Q: The target is an RNA polymerase alpha subunit C-terminal domain-containing protein from Bacteroidota, possibly one domain of it: MPTISHSEYLNALRIIKEYEEQKLNAGNFLETLSASKNLKRFLQDHNVVSFDQLVELFQSGTMNSWSGFGKKLLLEIEDLIQKSTALQ

The starting antibody Fv, with heavy and light chains each numbered sequentially, is: VH: QVQLVQSGAEVKKPGASVKVSCKAFGYTFTNSIIHWVRQAPGQGLEWVGWIIPASGNTNYAQKFQGRVTMTRDTSISTAYMELSRLRSDDTAVYYCARSVKPGQAFDIWGQGTMVTVSS VL: DIQMTQSPSSVSASVGDRVTIACRASESINEFLNWYQQRPGKAPQLLIYAADDLFSGVPSRFSGSGSGTDFTLTINSLQPEDFATYYCQQFYGEPRTFGGGTKLEIK

The predicted pose of the binder on its target:
Amino acid sequence: MPTISHSEYLNALRIIKEYEEQKLNAGNFLETLSASKNLKRFLQDHNVVSFDQLVELFQSGTMNSWSGFGKKLLLEIEDLIQKSTALQ
Amino acid sequence: QVQLVQSGAEVKKPGASVKVSCKAFGYTFTNSIIHWVRQAPGQGLEWVGWIIPASGNTNYAQKFQGRVTMTRDTSISTAYMELSRLRSDDTAVYYCARSVKPGQAFDIWGQGTMVTVSS
Amino acid sequence: DIQMTQSPSSVSASVGDRVTIACRASESINEFLNWYQQRPGKAPQLLIYAADDLFSGVPSRFSGSGSGTDFTLTINSLQPEDFATYYCQQFYGEPRTFGGGTKLEIK
């Protein structure tokens, strides 16, 4: 007899579905972002899934010590954020 | 003209709390991080922490964890820093500073708020 | 915590002099270091972003250099308004930390 209830099984399936949808949405974010291949790879590797998240992580300095983050990516992200706020 | 305007000087006794305000002008308040930095008389600069006005998320230097609370009111473009259980070595000028462009430097600073803790 | 060590702690110089201020990080911080100027009784002001990028409106007599752990701020041909205290600040890691400051005084 399984020790996991049917209710727990259904909840696990729901969680898996939500994860896969979030993964697809993250791909759509990166696909539409006007950024270099290196920046897109960096964001993908660190699971940055939206522009709002990118801005928050960048401005807080959270990503500054992440593997692969250097001055070139720093300046590219600054340009992206500046262009985004200028289009308002 | 972008600026941060802070509340006036405070004199407190040990054990009390102080709440300093920082009102933003001339830019969209929720587009930036607000940092708090203090400076004891004749001493250097010490980072206290930051708040993200859009989310309300905060991060505090470990030294202040448990005694500092940073909040904001986006309807009036104002950030707050509250420091509790004050002691004499909390006597300092407290600055708020913005870091929105280039995002990693403090390009706009408030005028500072002197907090004096004495018996 | 990343410790930032500034040297010298003070320097006396004359108008027209060239002054160099050093900042050393306790670990590599890439180029993620800023320089601020603080005049007496005033809030700090940004001079140099990310080691060597001159902030808008800052006179060209100011320059920054360095990467990794060793950084310098150079002021060519000092002016009367340059007599202030200078701070480096790393933004590689948290907590963000400042150097102890270098006070530049008139000789």

A: Everything said here about structure and binding comes from computer predictions, not measurements.

Q: The first candidate changes heavy lysine 101 to glutamate and light aspartate 53 to isoleucine. The lysine rests against target Gln82, and the aspartate forms a salt bridge with target Lys71. Is the target predicted to be bound less tightly?

A: No, about equally tightly by prediction, so the start remains the current lead. Heavy Glu101 only grazes Gln82, while light Ile53 lies against target Lys71 and Leu75. Nonpolar contact may offset the lost salt bridge.

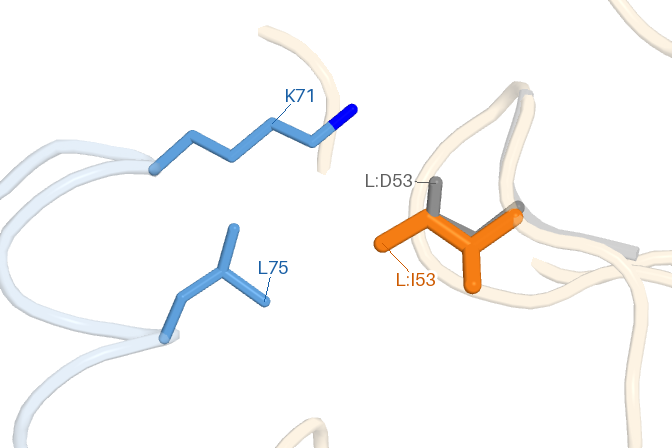
Light aspartate 53 to isoleucine beside target Lys71 and Leu75, with the old side chain gray, the new one orange and target residues blue. The close-ups each come from a single predicted structure, whose polar contacts are dashed; the text follows the consensus of the predictions, so the two can differ.

Q: Heavy Ile33 contacts target Gln59 and Ser60, and light Tyr92 contacts target Asn64 and Ser65. Is computed binding up, down or flat after changing isoleucine 33 to threonine and tyrosine 92 to arginine?

A: Up, in the prediction, and this becomes the current lead. Both new residues only brush those partners, but heavy Trp50 gains a hydrogen bond to the target Ser60 backbone. The smaller threonine may let it settle closer, though neither substitution is tested alone.

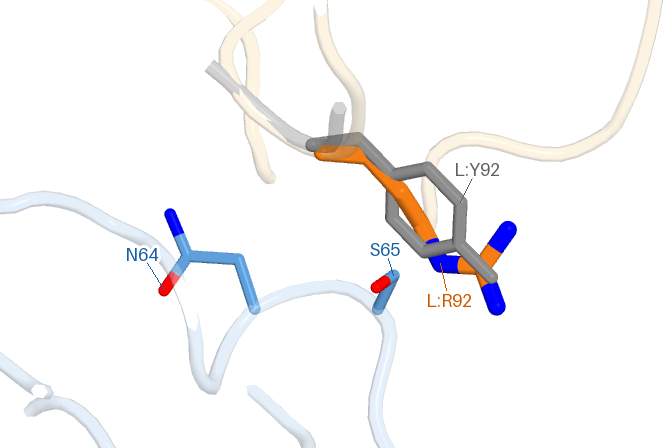
Light tyrosine 92 to arginine, with target Asn64 and Ser65.

Q: Heavy Ser99 skims target Gln59, and light Phe32 nestles among target Asn64, Phe69, Gly70, Lys71 and Leu74. If serine 99 to arginine and phenylalanine 32 to glutamine were the only differences from the current lead, would modelled binding remain the same?

A: No, it is predicted to decrease sharply, with no reliable bound arrangement. Losing a ring with so many neighbors is a plausible cause, as is crowding by the arginine.

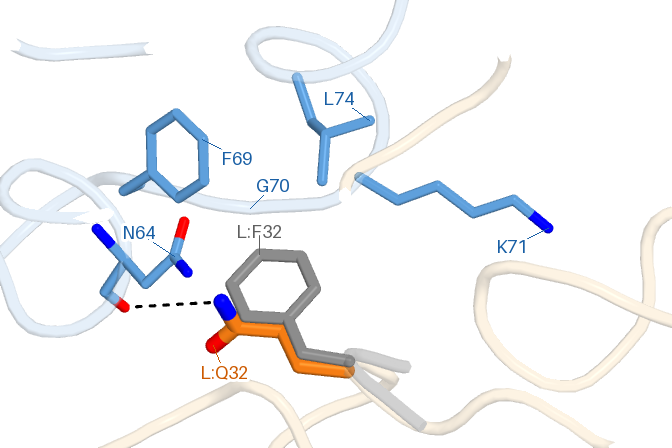
Light phenylalanine 32 to glutamine amid target Asn64, Phe69, Gly70, Lys71 and Leu74.

Q: How do heavy serine 55 to alanine and light phenylalanine 32 to tyrosine look for binding? The serine just reaches target Glu56, and the phenylalanine occupies that same patch.

A: Poor; predicted binding deteriorates greatly, and the new contacts are uncertain. The patch may lack room for tyrosine's hydroxyl, although the alanine could contribute.

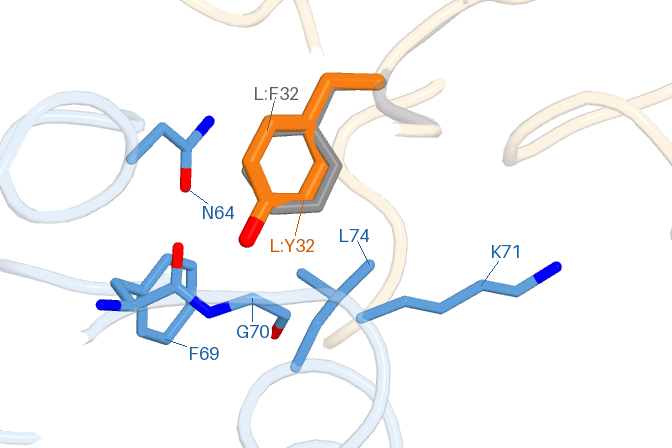
Light phenylalanine 32 to tyrosine, overlaid on the earlier pose near target Asn64, Phe69 and Leu74.

Q: Heavy Asn57 hydrogen-bonds to target Glu56, and light Asp53 pairs with target Lys71. Would you classify expected binding after asparagine 57 to aspartate and aspartate 53 to glutamate as increased, decreased or unchanged?

A: Decreased, by a wide predicted margin, and the antibody cannot be placed with confidence. Heavy Asp57 probably repels Glu56, and the longer light Glu53 may misalign the salt bridge.

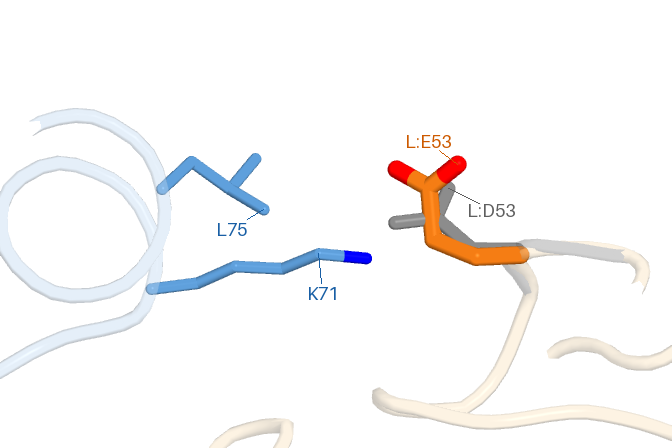
Light aspartate 53 to glutamate, overlaid on the earlier pose beside target Lys71 and Leu75.

Q: Heavy Ser32 and Lys101 both graze target Gln59, and the lysine also skirts target Ile81 and Thr85. Is the target expected to be bound less tightly after serine 32 to tyrosine and lysine 101 to glycine?

A: Yes, far less tightly in the model, which gives no dependable complex. Such faint contacts do not explain the loss, but glycine might make the heavy CDR3 loop too flexible.

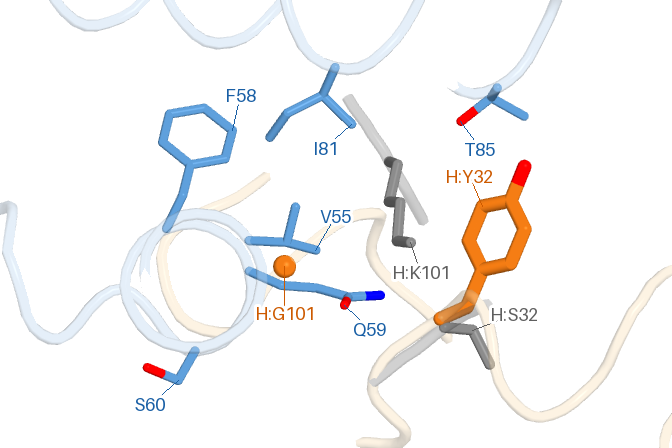
Heavy lysine 101 to glycine and serine 32 to tyrosine, overlaid on the earlier pose near target Gln59, Ile81 and Thr85.

Q: Up, down or flat: predicted binding after heavy threonine 33 to histidine and heavy proline 102 to arginine? The threonine brushes target Gln59 and Ser60, and the proline leans on target Glu78.

A: Down, as computed. Heavy His33 hydrogen-bonds to Gln59 and heavy Arg102 keeps the Glu78 contact, but heavy Asn31 loses its backbone bond to Gln59, and light Phe32 loses contact with target Lys71. The new bonds may come at the expense of the surrounding fit.

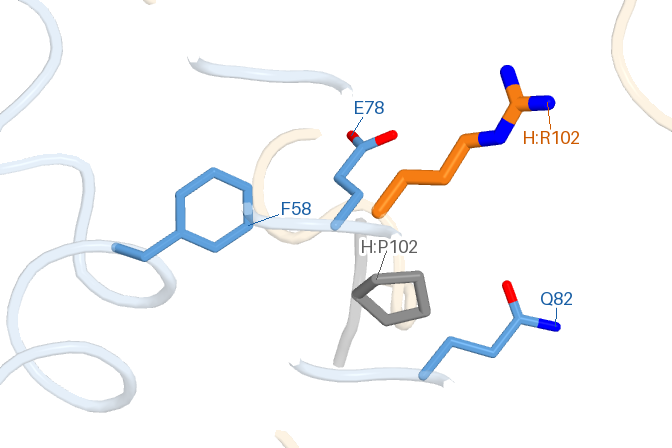
Heavy proline 102 to arginine, with target Phe58, Glu78 and Gln82.

Q: Heavy Ile52 contacts target Glu56, heavy Lys101 has only its glancing contacts, and light Phe91 meets target Leu74 while its backbone bonds to target Asn64. With isoleucine 52 to tryptophan, lysine 101 to valine and phenylalanine 91 to arginine, would computed binding remain the same?

A: No, a steep decrease is expected, with no trustworthy placement. A charge beside the nonpolar Leu74 or the tryptophan's bulk could be responsible, but the three effects cannot be separated.

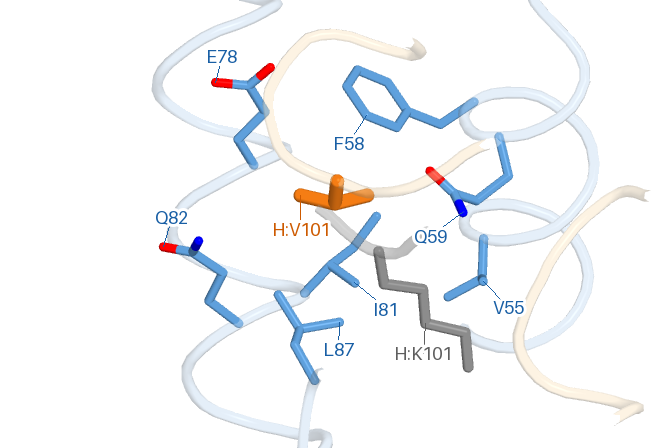
Heavy lysine 101 to valine near target Gln59, Glu78, Ile81 and Gln82.

Q: How does heavy threonine 33 to histidine look alongside heavy tryptophan 50 to threonine? Thr33 lightly meets target Gln59 and Ser60, while Trp50 covers Ser60 and bonds to its backbone.

A: Poor; modelled binding is much weaker, and the interface is unresolved. Threonine is probably too short to replace either the indole's surface or its hydrogen bond, though histidine may also hurt.

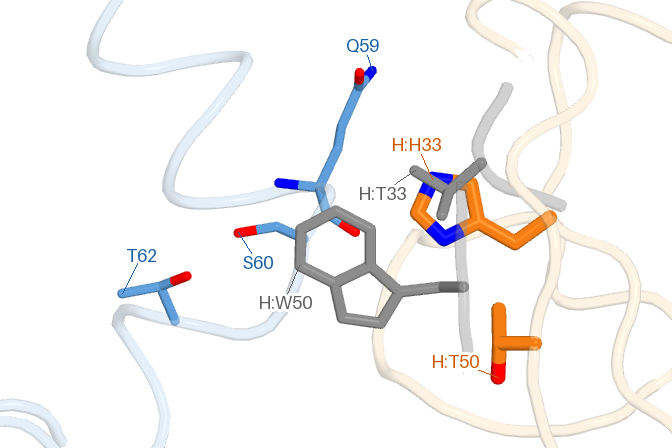
Heavy threonine 33 to histidine and tryptophan 50 to threonine, with target Gln59, Ser60 and Thr62.

Q: The next candidate pairs heavy tryptophan 50 to threonine, at target Ser60, with light phenylalanine 32 to tyrosine, at the patch around target Phe69. Is modelled binding increased, decreased or unchanged?

A: Decreased severely, according to the prediction, with no credible docking. Both substitutions appear in earlier losses, suggesting that the original rings matter, but neither is isolated.

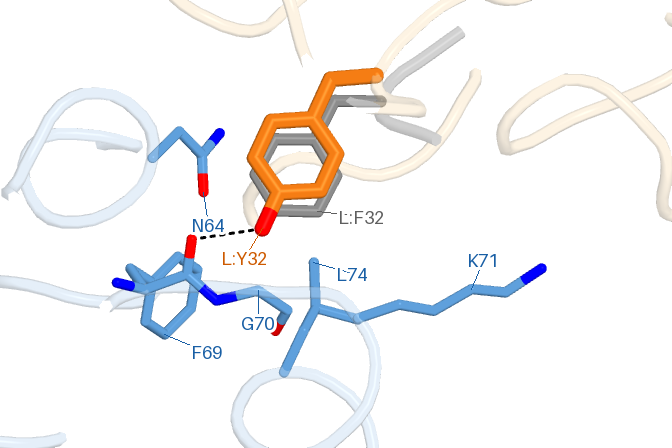
Light phenylalanine 32 to tyrosine among target Asn64, Phe69, Gly70, Lys71 and Leu74.

Q: Heavy Ser32 grazes target Gln59, heavy Asn57 bonds to target Glu56, and light Pro95 has no consistent target contact. Is the target predicted to be bound less tightly after serine 32 to tyrosine, asparagine 57 to tryptophan and proline 95 to arginine?

A: No, more tightly as modelled, and all three enter the current lead. Heavy Trp57 spreads over target Glu56 and Ser60, while heavy Tyr32 stays marginal and light Arg95 has no steady partner. Light Glu94 gains a hydrogen bond to target Thr62, and light Arg92 a backbone bond to target Ser65.

The broad indole may help, as may a light CDR3 loop freed of its proline. Tolerance of heavy Tyr32 here also casts suspicion on the glycine in its earlier pairing.

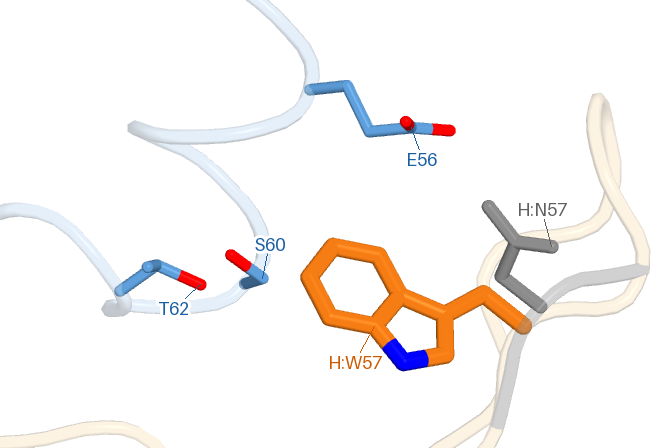
Heavy asparagine 57 to tryptophan, with target Glu56, Ser60 and Thr62.

Q: Heavy Ile52 now rests on target Ser60, and light Phe91 still meets target Asn64 and Leu74. Is expected binding up, down or flat after isoleucine 52 to threonine and phenylalanine 91 to arginine?

A: Far down in the prediction, leaving the contacts unclear. Both substitutions make a nonpolar contact polar, and a second loss involving light Arg91 suggests that charge suits this spot poorly.

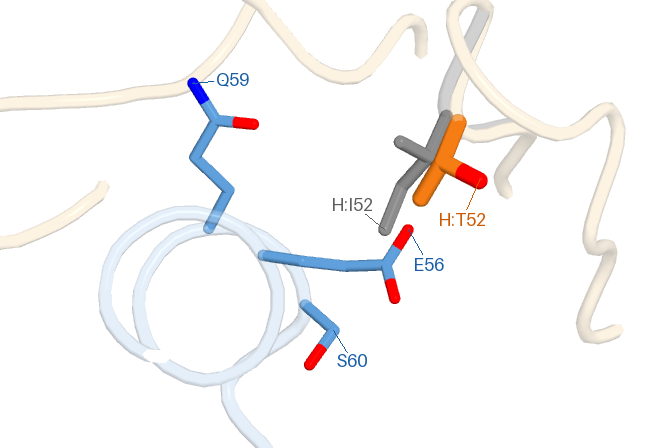
Heavy isoleucine 52 to threonine, overlaid on the earlier pose near target Glu56, Gln59 and Ser60.

Q: Heavy Gln104 hydrogen-bonds to target Asn64 and the target Phe58 backbone. Light Ala50 touches target Lys71 and bonds to it through its own backbone. Would predicted binding remain the same with glutamine 104 to phenylalanine and alanine 50 to glutamate?

A: No, computed binding falls drastically, and no convincing complex emerges. Phenylalanine cannot supply the amide's hydrogen bonds, and glutamate may be too large for alanine's place.

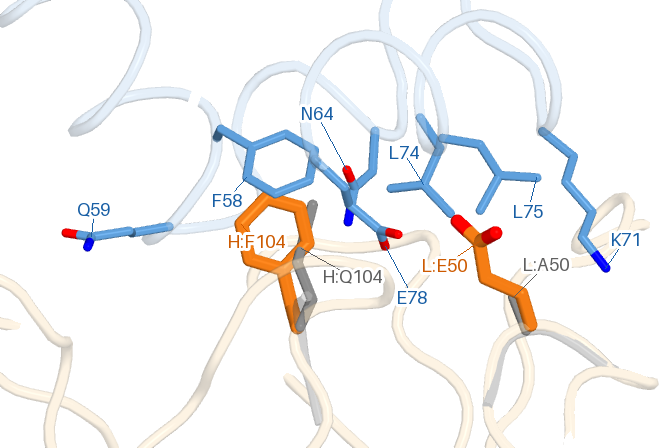
Heavy glutamine 104 to phenylalanine and light alanine 50 to glutamate, overlaid on the earlier pose near target Phe58, Asn64 and Lys71.

Q: How do heavy threonine 33 to tyrosine, light alanine 50 to aspartate and light glycine 93 to tyrosine look? The threonine skims target Gln59, the alanine adjoins target Lys71, and the glycine brushes target Ser60, Gly61 and Asn64.

A: Poor; expected binding deteriorates badly, and the bound geometry is uncertain. Three small residues grow at once, so crowding may outweigh any attraction between aspartate and Lys71.

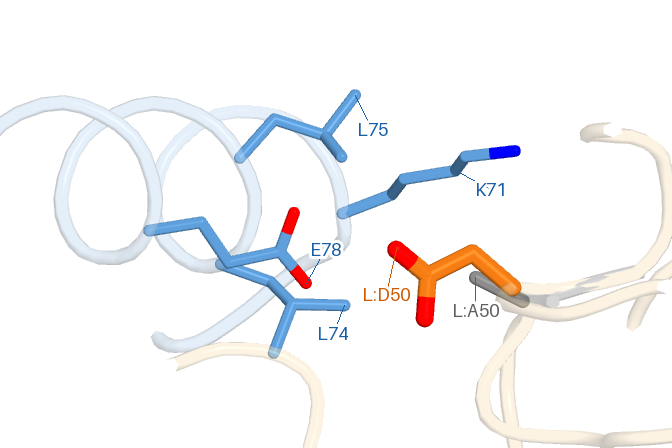
Light alanine 50 to aspartate, overlaid on the earlier pose beside target Lys71, Leu74, Leu75 and Glu78.

Q: The heavy Asn31 backbone bonds to target Gln59, and light Arg96 just reaches target Gln59, Ser60 and Gly61. How would you classify predicted binding after asparagine 31 to histidine and arginine 96 to proline?

A: Greatly decreased, in the model. Heavy His31 contacts target Thr85 instead, light Pro96 has no steady target contact, and heavy Gln104 loses its hold on target Phe58. Proline might distort the light CDR3 loop and disturb the neighboring heavy loop, though histidine could share the blame.

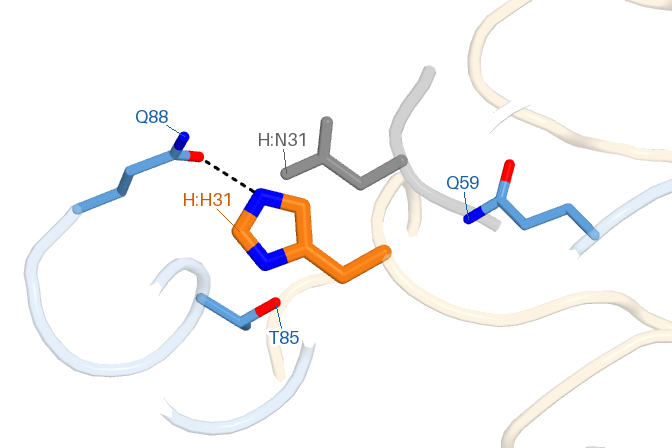
Heavy asparagine 31 to histidine, with target Gln59, Thr85 and Gln88.

Q: Is the target expected to be bound less tightly after heavy threonine 33 to tyrosine, light aspartate 53 to glutamate and light phenylalanine 91 to valine? On the target, the threonine grazes Gln59, the aspartate pairs with Lys71, and the phenylalanine meets Asn64 and Leu74.

A: Yes, much less tightly by prediction, without a reliable structure. Valine may fall short of Leu74, and both other substitutions have accompanied large losses before.

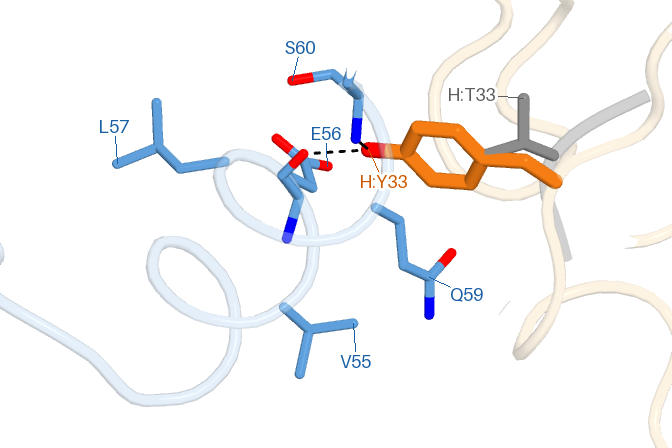
Heavy threonine 33 to tyrosine near target Glu56, Gln59 and Ser60.

Q: Heavy Val100 has no lasting target contact, while light Arg92 bonds to the backbones of target Asn64 and Ser65. Up, down or flat: computed binding after valine 100 to isoleucine and arginine 92 back to tyrosine?

A: Up, as modelled, making this the current lead. Heavy Ile100 reaches target Phe58 and Gln59, and light Tyr92 lies against Ser65 while keeping that backbone bond. The heavy Thr30 backbone also gains a bond to Gln59. Isoleucine's extra carbon may fill a gap, but the tyrosine could contribute too.

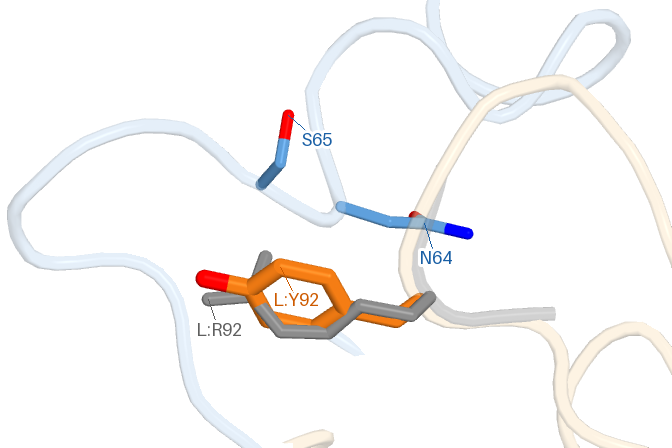
Light arginine 92 to tyrosine, with target Asn64 and Ser65.

Q: Heavy Gln104 bridges target Phe58 and Asn64 and touches target Leu74, while light Tyr92 sits against target Ser65. Would modelled binding remain the same with glutamine 104 to valine and tyrosine 92 to threonine?

A: No, a large decrease is predicted. Heavy Val104 loses the hydrogen bonds and only skims Phe58 and Leu74, and heavy Ile100 slips off Phe58. Light Thr92 keeps just the backbone bond. The missing amide seems the likelier cause, though it is not isolated.

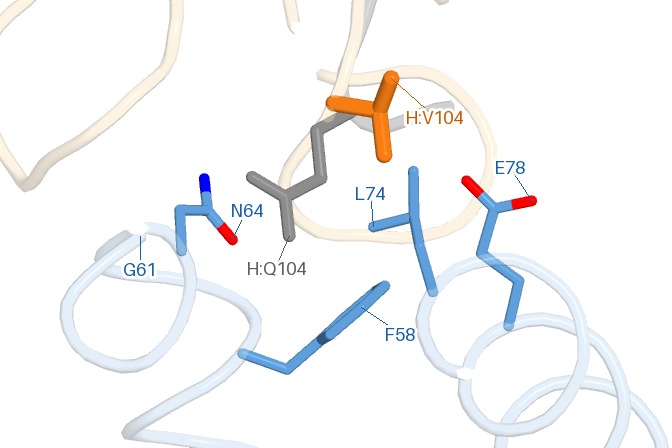
Heavy glutamine 104 to valine near target Phe58, Asn64 and Leu74.

Q: Which candidate ranks best overall?

A: The one combining heavy Tyr32, Thr33, Trp57 and Ile100 with light Arg95, with light Tyr92 as in the start. It is predicted to bind far better than the starting design, through a confidently modelled interface: VH: QVQLVQSGAEVKKPGASVKVSCKAFGYTFTNYTIHWVRQAPGQGLEWVGWIIPASGWTNYAQKFQGRVTMTRDTSISTAYMELSRLRSDDTAVYYCARSIKPGQAFDIWGQGTMVTVSS VL: DIQMTQSPSSVSASVGDRVTIACRASESINEFLNWYQQRPGKAPQLLIYAADDLFSGVPSRFSGSGSGTDFTLTINSLQPEDFATYYCQQFYGERRTFGGGTKLEIK

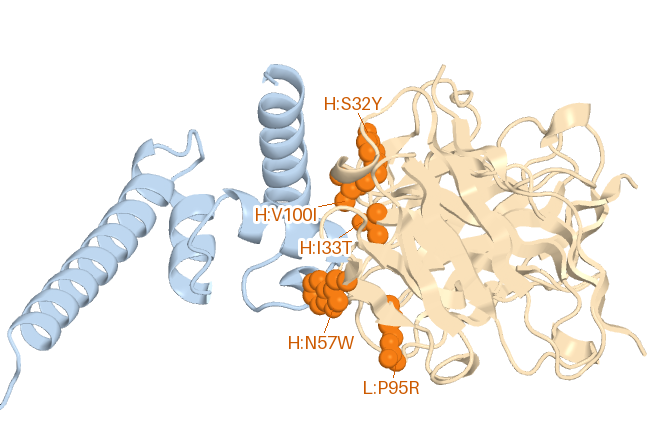
The whole final complex, with the target pale blue, the binder pale orange and side chains that differ from the start as orange spheres.

Q: What does this target want from a binder?

A: The predictions favor broad nonpolar side chains along target Glu56 to Ser60, supplied by heavy Trp50, Ile52, Trp57 and Ile100. They also favor a small residue at heavy 33, near the backbone bonds to target Gln59, and an amide at heavy 104 linking target Phe58 and Asn64. On the light chain, they favor Phe32 and Phe91 against target Leu74, a compact Ala50 with Asp52 and Asp53 around target Lys71, and Glu94 bonding to target Thr62. Isoleucine at light 53 appears tolerable.

Because the substitutions come in groups, the warnings are inferences. The predictions disfavor removing those rings or making them polar, enlarging heavy 33 or light 50, placing an acid opposite target Glu56, and giving up the hydrogen bonds of heavy Gln104.